Editing a minibinder against a Komagataeibacter protein

The starting design is a 63-residue minibinder that settles into no reliable position on its target, a carboxypeptidase regulatory-like domain-containing protein from Komagataeibacter. All structures and binding effects here are computed, and none has been tested in the lab.

Target sequence: MSTVTSVLCRRLWLVLGLVPLASGLAGWRSASAKQVGLEPETLAWSQQAGSANIRGVGFSTFFKPDRPRSVRGHQVTTTCSGRDVQLIPQNTYTGKLVDRMFRHNRADDPRMVTVEVAQFIRHTTCDSEGQFAFPNVPAGAWYVVTTVGPVDKPGGVIVKDASTIDNHTTIVRAQWKWGWPPSWRHPPSLW

Starting binder: MYIDGFKLSPSDVTQVLSNDDGTEVIVRFRVKNEDGKPYLVKPLFVKKDGRYYVDEYIIIPAD

Folding the sequences together gives this model.
Amino acid sequence: MSTVTSVLCRRLWLVLGLVPLASGLAGWRSASAKQVGLEPETLAWSQQAGSANIRGVGFSTFFKPDRPRSVRGHQVTTTCSGRDVQLIPQNTYTGKLVDRMFRHNRADDPRMVTVEVAQFIRHTTCDSEGQFAFPNVPAGAWYVVTTVGPVDKPGGVIVKDASTIDNHTTIVRAQWKWGWPPSWRHPPSLW
Amino acid sequence: MYIDGFKLSPSDVTQVLSNDDGTEVIVRFRVKNEDGKPYLVKPLFVKKDGRYYVDEYIIIPAD
Repeated sequence: MSTVTSVLCRRLWLVLGLVPLASGLAGWRSASAKQVGLEPETLAWSQQAGSANIRGVGFSTFFKPDRPRSVRGHQVTTTCSGRDVQLIPQNTYTGKLVDRMFRHNRADDPRMVTVEVAQFIRHTTCDSEGQFAFPNVPAGAWYVVTTVGPVDKPGGVIVKDASTIDNHTTIVRAQWKWGWPPSWRHPPSLW
Repeated sequence: MYIDGFKLSPSDVTQVLSNDDGTEVIVRFRVKNEDGKPYLVKPLFVKKDGRYYVDEYIIIPAD
């Protein structure tokens, strides 16, 4: 009669093993609900194919003096070559997101770009000349985010607004445009 | 046309990117500097009041 007793004990052990796993999943779903500022329904338009196109270039220019503190020199161009380009649909949340990317000079931090917002972000890579494209996108308002500088350096994050229209190509110039000398905001040492 | 010491001629054009109404145009020129080293020079044109102006330009070494 020892065989019957052994079977009953093992069956009870298996039932207890499933309950803690379900509780853990419920906890994760509750934590994900704290992303209330995203408003994903306002971004659903961006997840379909469209007839608009984006073509663009990512670059920055700065003045390199011939000697330290000289007023003579030349302009130097650096590009987004080899860098990721993000196309992010606009709402209040993504506006704050790209502002944080710019202020912290980081476009790929997983603490900023969570799984929930990442589902709306399109990606491409700048070619060797700093050019990029997003073909067949919906009409709408977007942020274009990229980084300029050699890929082995931190670089400088650029954020640009872009508007798309069905059956039209929008040219995006993802460049630093500032009212001050470039050396004040992003010193050449970042490139 | 000259940009940053490079002479740009229509025969040097290797690419044109434009939006549909031609109000924003990027033109790529392949030219050599005074030492004979090849460069890509890319003026960025905007159209204002029916005229084209160079808004910015990109200069990179050619591969």

Each step edits the working design, the best binder so far, and is compared with it.

1. Is there any predicted binding penalty from Ile26→Lys, Glu56→Arg and Ile59→Val? These strand residues have no dependable contacts yet. Result: Yes, a penalty. The variant also lacks a convincing pose, so contacts cannot explain the decline, and the starting design stays.

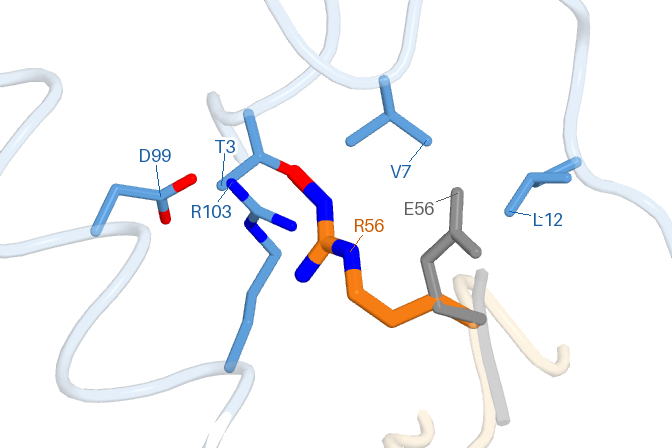
Glu56→Arg near target Leu12, Asp99 and Arg103, with the old binder laid onto the new pose (old side chain gray, new one orange, target residues blue). Throughout, dashed lines are the polar contacts of just the one model drawn; the description keeps to bonds found in a majority of the models.

2. Would Asp20→Thr, in a loop with no established partner, loosen the modelled grip? Result: No, it tightens greatly, and this becomes the working design. Thr20 packs against target His168 and hydrogen-bonds to the backbone of target Thr169, including a backbone-to-backbone link. A small, neutral polar residue seems to anchor the loop here.

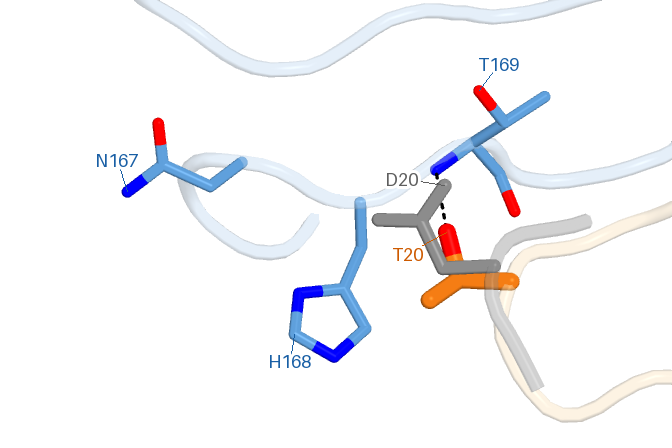
Asp20→Thr with target Asn167, His168 and Thr169.

3. Do Asp55→Glu and Tyr57→Asp favour predicted binding or disfavour it? On the binder's sixth strand, Asp55 forms a salt bridge with target Arg173, while Tyr57 packs and hydrogen-bonds with target Gln75. Result: They strongly disfavour it. The pose becomes uncertain. Lengthening the acid or removing the ring could be responsible.

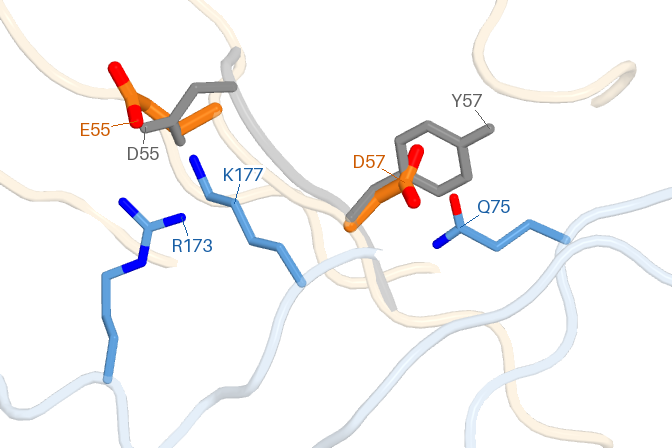
Tyr57→Asp and Asp55→Glu laid onto the earlier pose, with target Gln75, Arg173 and Lys177.

4. Does Leu44→Tyr carry a computed binding penalty? Leu44, on the fifth strand, rests against target Phe59 and Arg173. Result: Yes, a large one. No reliable pose remains, perhaps because tyrosine's polar tip fits poorly against this partly greasy patch.

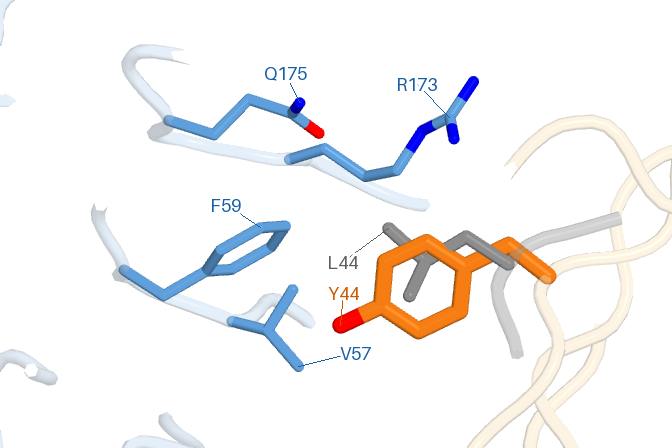
Leu44→Tyr with target Val57, Phe59, Arg173 and Gln175.

5. If the Glu56→Lys variant were made, would it be expected to lose grip? Glu56 now packs against target Phe59. Result: Yes, by a wide margin, and the binder has no dependable placement. A positive charge may be unwelcome near target Arg173 and Lys177.

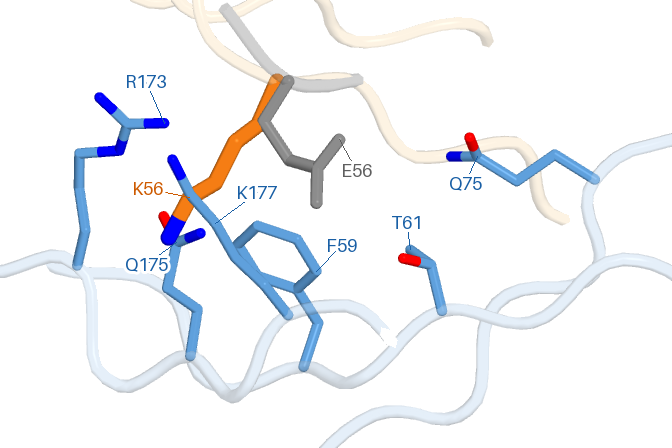
Glu56→Lys laid onto the earlier pose, with target Phe59, Arg173, Gln175 and Lys177.

6. Does Lys42→His help or hinder modelled binding? Lys42, on the fifth strand, only grazes target Val57, Glu129 and Gln131. Result: It hinders it severely, leaving no trustworthy pose. Such light contacts hardly explain the drop, though a ring may fit less easily than a flexible chain.

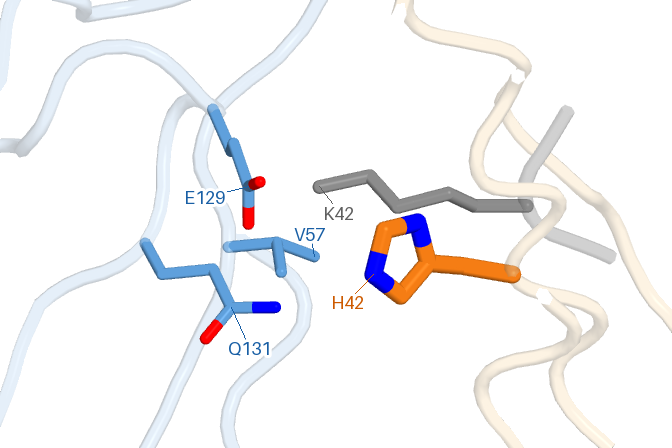
Lys42→His with target Val57, Glu129 and Gln131.

7. Any predicted penalty from Glu56→Asn, which shortens and neutralises the side chain lying against target Phe59? Result: None; it's a bonus, and the edit is kept. Asn56 still packs on Phe59 and also meets target Lys177. A compact amide seems to suit this spot better than a long chain of either charge.

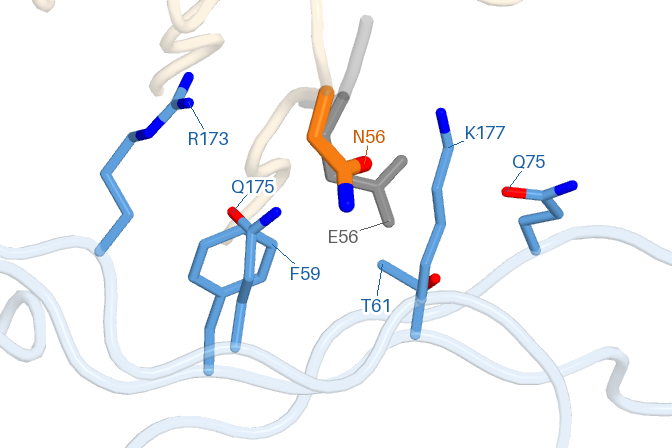
Glu56→Asn with target Phe59, Arg173, Gln175 and Lys177.

8. Would Thr20→Asp weaken the computed grip? Thr20 holds the loop against target His168 and the Thr169 backbone. Result: Yes, sharply. Asp20 packs and hydrogen-bonds with His168, but the bonds to Thr169 vanish, suggesting that they are what makes threonine valuable.

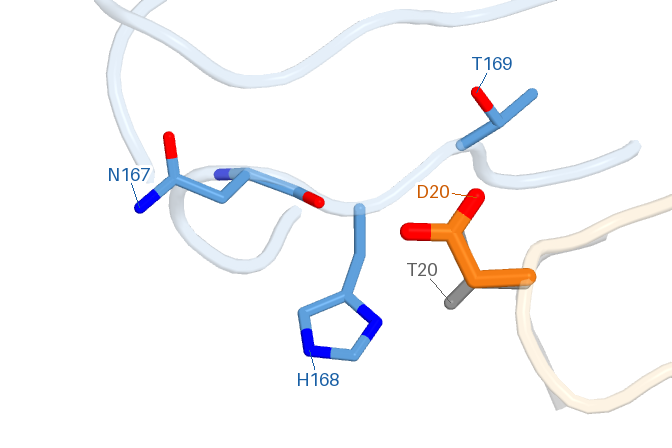
Thr20→Asp with target Asn167, His168 and Thr169.

9. Are Leu17→Ile and Lys42→Met predicted to favour binding or disfavour it? Leu17, on the third strand, brushes target Arg55, Gln131 and Ile171. In the working design, Lys42 forms a salt bridge with target Glu129 and hydrogen-bonds to its backbone. Result: They favour it greatly, and both carry forward. Ile17 packs against Arg55, while Met42 only skims Glu129 and Gln131. Binder Asn56 trades its contact with target Lys177 for a hydrogen bond to target Gln175. Better seating may outweigh the lost salt bridge, but neither edit can take the credit alone.

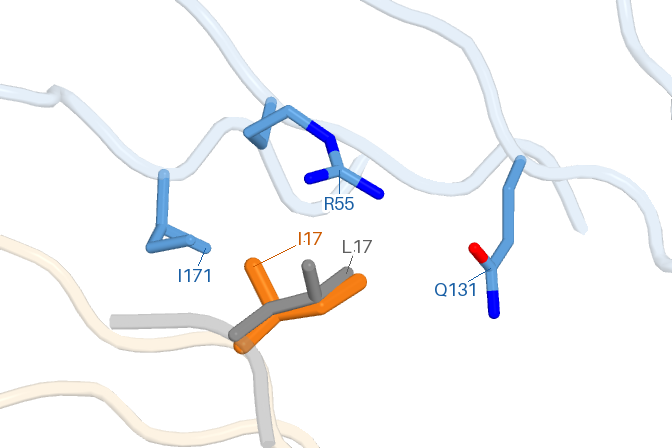
Leu17→Ile with target Arg55, Gln131 and Ile171.

10. Is there a modelled cost to Ile60→Leu? Ile60, on the sixth strand, leans on target Glu129. Result: None to speak of, and no bonus either, so isoleucine stays. Leu60 reaches target Thr77 and Thr79 as well as Glu129. Either hydrophobic shape appears adequate.

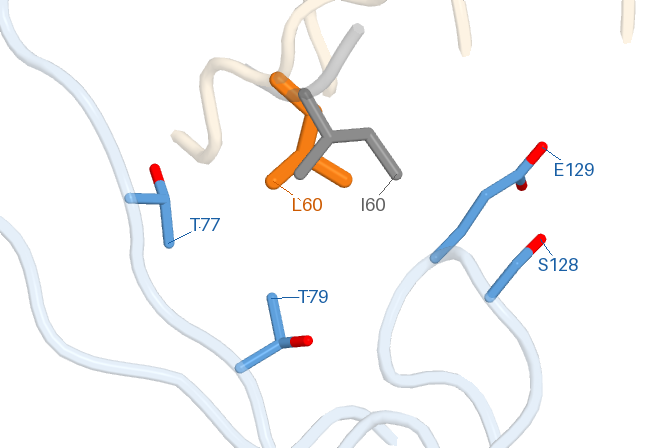
Ile60→Leu with target Thr77, Thr79, Ser128 and Glu129.

11. Would a variant with Gln15→Asp and Thr20→Asp be expected to lose its hold? Gln15, on the third strand, hydrogen-bonds to target Gln131, and Thr20 still sits on target His168 and Thr169. Result: Yes, its hold loosens drastically, and the pose is no longer reliable. Asp20 was costly alone in step 8, so the share due to Asp15 is unknown.

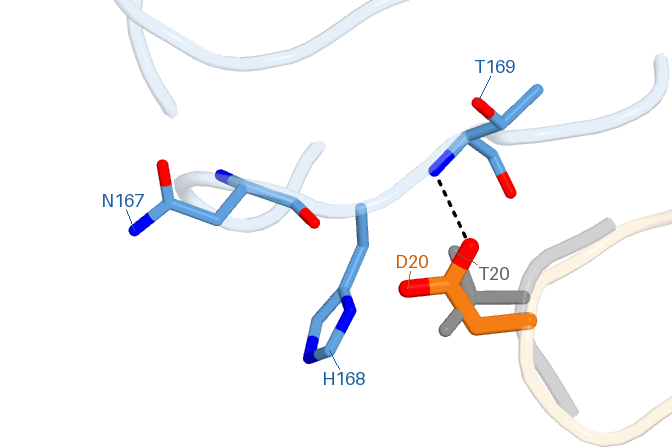
Thr20→Asp with target Asn167, His168 and Thr169.

12. Does Arg28→Asp favour computed binding or disfavour it? Arg28, on the fourth strand, packs against target Glu129 and forms a salt bridge with it. Result: It heavily disfavours it. Asp28 hydrogen-bonds to target Gln131 but puts a negative charge beside Glu129, probably replacing attraction with repulsion. Farther away, binder Asn56 and Ile59 lose their hydrogen bonds to target Gln175 and Thr77, respectively.

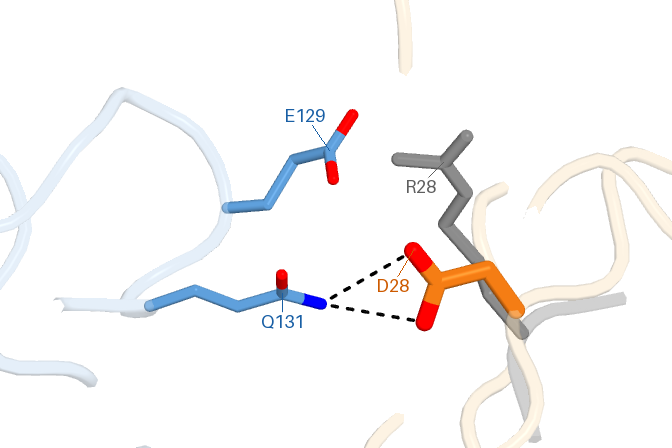
Arg28→Asp with target Glu129 and Gln131.

13. Any predicted penalty from Asp21→Glu, Tyr39→Lys and Leu44→Phe? Asp21, in a loop, and Tyr39, on the fifth strand, make no lasting contact, while Leu44 covers target Val57, Phe59 and Arg173. Result: None; they bring a gain and join the working design. Phe44 keeps leucine's partners, Glu21 grazes target His168, and Lys39 stays clear. The ring may fill the patch better, although its effect is not isolated. The gain comes despite binder Asn19 and Ile26 losing their packing and Tyr57 losing a hydrogen bond to target Gln75.

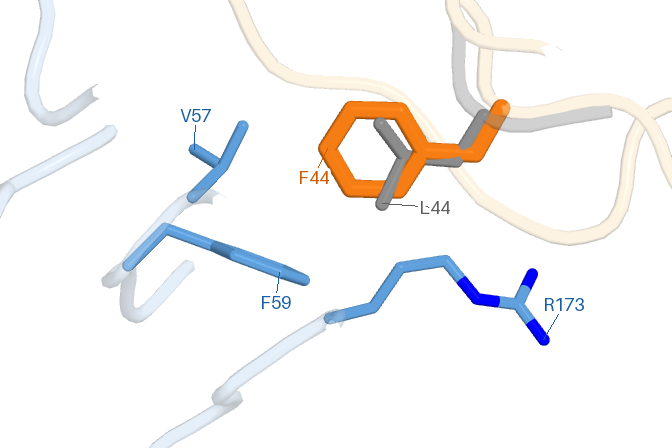
Leu44→Phe with target Val57, Phe59 and Arg173.

14. Would Phe44→Tyr loosen the modelled grip? The edit adds a hydroxyl to the ring lying on target Val57, Phe59 and Arg173. Result: Yes, considerably. Tyr44 keeps Arg173 but leaves Val57 and Phe59 for target Ile171. Binder Asn56 and Tyr57 also let go of target Gln175 and Gln75. Since phenylalanine is accommodated, the hydroxyl is the likely problem, here and in step 4.

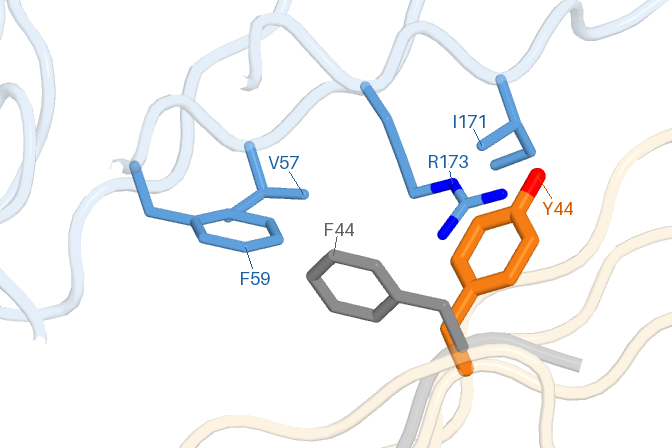
Phe44→Tyr with target Val57, Phe59, Ile171 and Arg173.

15. Is Ile58→Asn expected to help binding or hurt it? Ile58, on the sixth strand, packs against target Phe59 and Thr77. Result: It hurts a great deal. Asn58 still touches Phe59 and hydrogen-bonds to Thr77, but binder Phe44 slips off target Val57 and Phe59, and binder Glu24 loses its salt bridge to target Arg173. New contacts elsewhere apparently cannot compensate for disturbing the hydrophobic cluster.

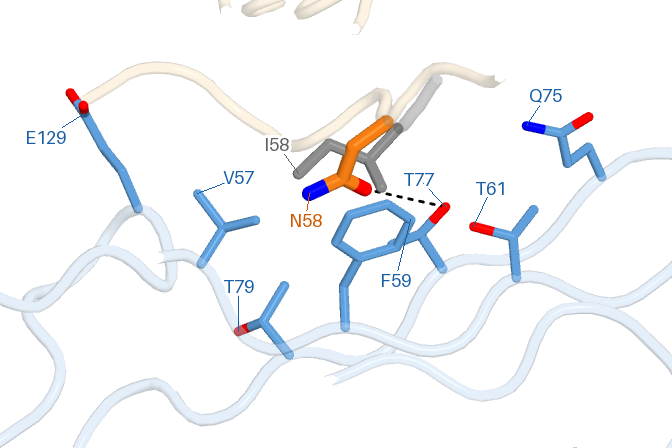
Ile58→Asn with target Val57, Phe59, Thr77 and Thr79.

16. Does Ile59→Val incur a computed penalty? Ile59 makes a backbone hydrogen bond with target Thr77. Result: No real penalty and no bonus, so the working design is unchanged. Val59 keeps that bond and adds a backbone bond with target Gln75. With the backbone making the contact, either strand-friendly side chain seems to serve.

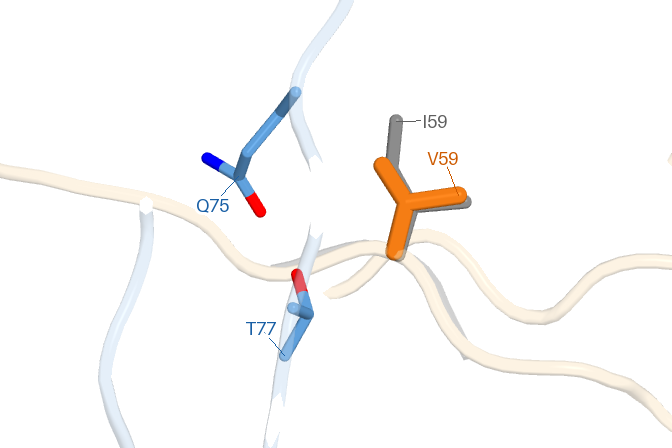
Ile59→Val with target Gln75 and Thr77.

17. Would Asp4→Leu, Phe44→Ser and Asp55→Glu cost the binder any predicted grip? Asp4, in a loop, lightly touches target Gln75. Phe44 covers target Val57, Phe59 and Arg173, and Asp55 pairs with that arginine. Result: Yes, a lot. Leu4 makes no lasting contact, Glu55 keeps the salt bridge, and Ser44 hydrogen-bonds to Arg173 without the ring's packing. Binder Tyr57 and Ile59 lose their backbone bonds to the target. The missing ring is a plausible cause, but the edits are not separated.

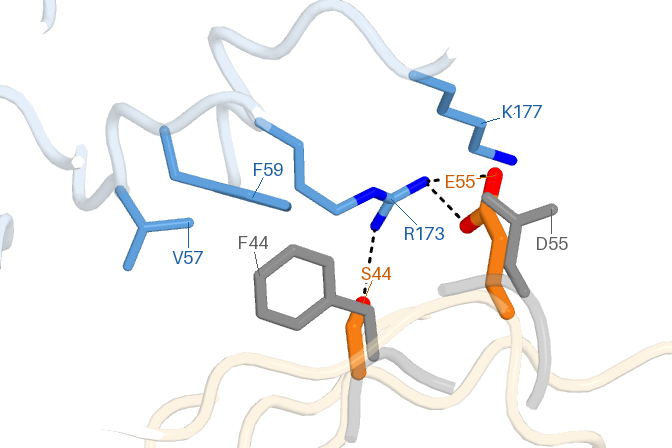
Phe44→Ser and Asp55→Glu with target Val57, Phe59, Arg173 and Lys177.

18. Do Ser18→Phe and Asn56→Phe favour modelled binding or disfavour it? Ser18, on the third strand, skims target Thr169 and Ile171, and Asn56 hydrogen-bonds to target Gln175. Result: They markedly disfavour it. Phe18 makes only the same light contacts, and Phe56 exchanges the hydrogen bond for packing on target Phe59. Binder Glu24 loses target Ile171 and Arg173, and binder Tyr57 loses its backbone bond to target Gln75. Either ring may be pushing the binder out of position.

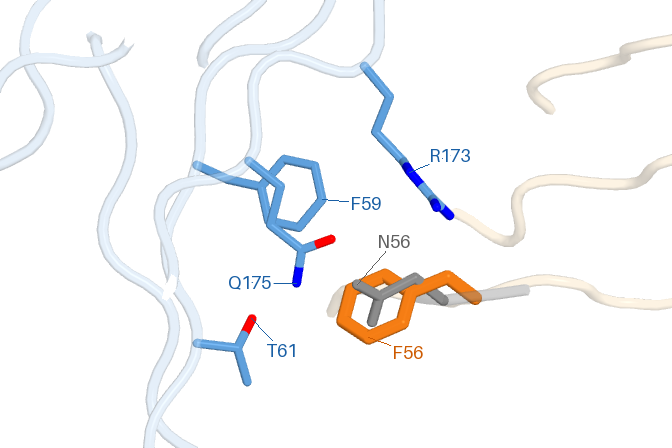
Asn56→Phe with target Phe59, Thr61, Arg173 and Gln175.

The best design overall comes from step 13 and carries Leu17→Ile, Asp20→Thr, Asp21→Glu, Tyr39→Lys, Lys42→Met, Leu44→Phe and Glu56→Asn. It has a confidently modelled interface and is predicted to bind far better than the starting design.

Final binder: MYIDGFKLSPSDVTQVISNTEGTEVIVRFRVKNEDGKPKLVMPFFVKKDGRYYVDNYIIIPAD

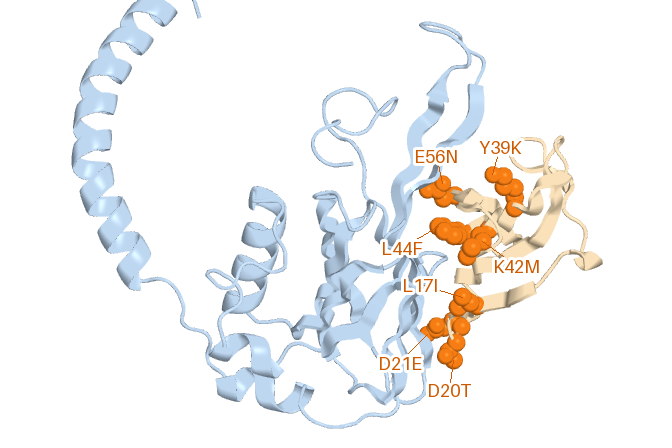
The final complex, with the target pale blue, the binder pale orange and side chains that differ from the start as orange spheres.

So what does this target want? The predictions favour hydrophobic cover for its strand surface: phenylalanine or leucine at binder position 44, over target Val57, Phe59 and Arg173, with binder Ile58 alongside. They also favour backbone hydrogen bonds from binder positions 57 and 59 to target Gln75 and Thr77, and a threonine at binder position 20 fastened to target Thr169. Binder position 59 accepts isoleucine or valine, and 60 accepts isoleucine or leucine.

Around these, the favoured design matches charges, with binder Arg28 facing target Glu129 and binder Glu24 and Asp55 facing target Arg173. The binder's neutral amides Gln15 and Asn56 meet target Gln131 and Gln175, respectively, and its Ile17 packs on target Arg55. On the binder, the models argue against aspartate at 20 or 28, histidine at 42, tyrosine at 44, lysine at 56 and asparagine at 58.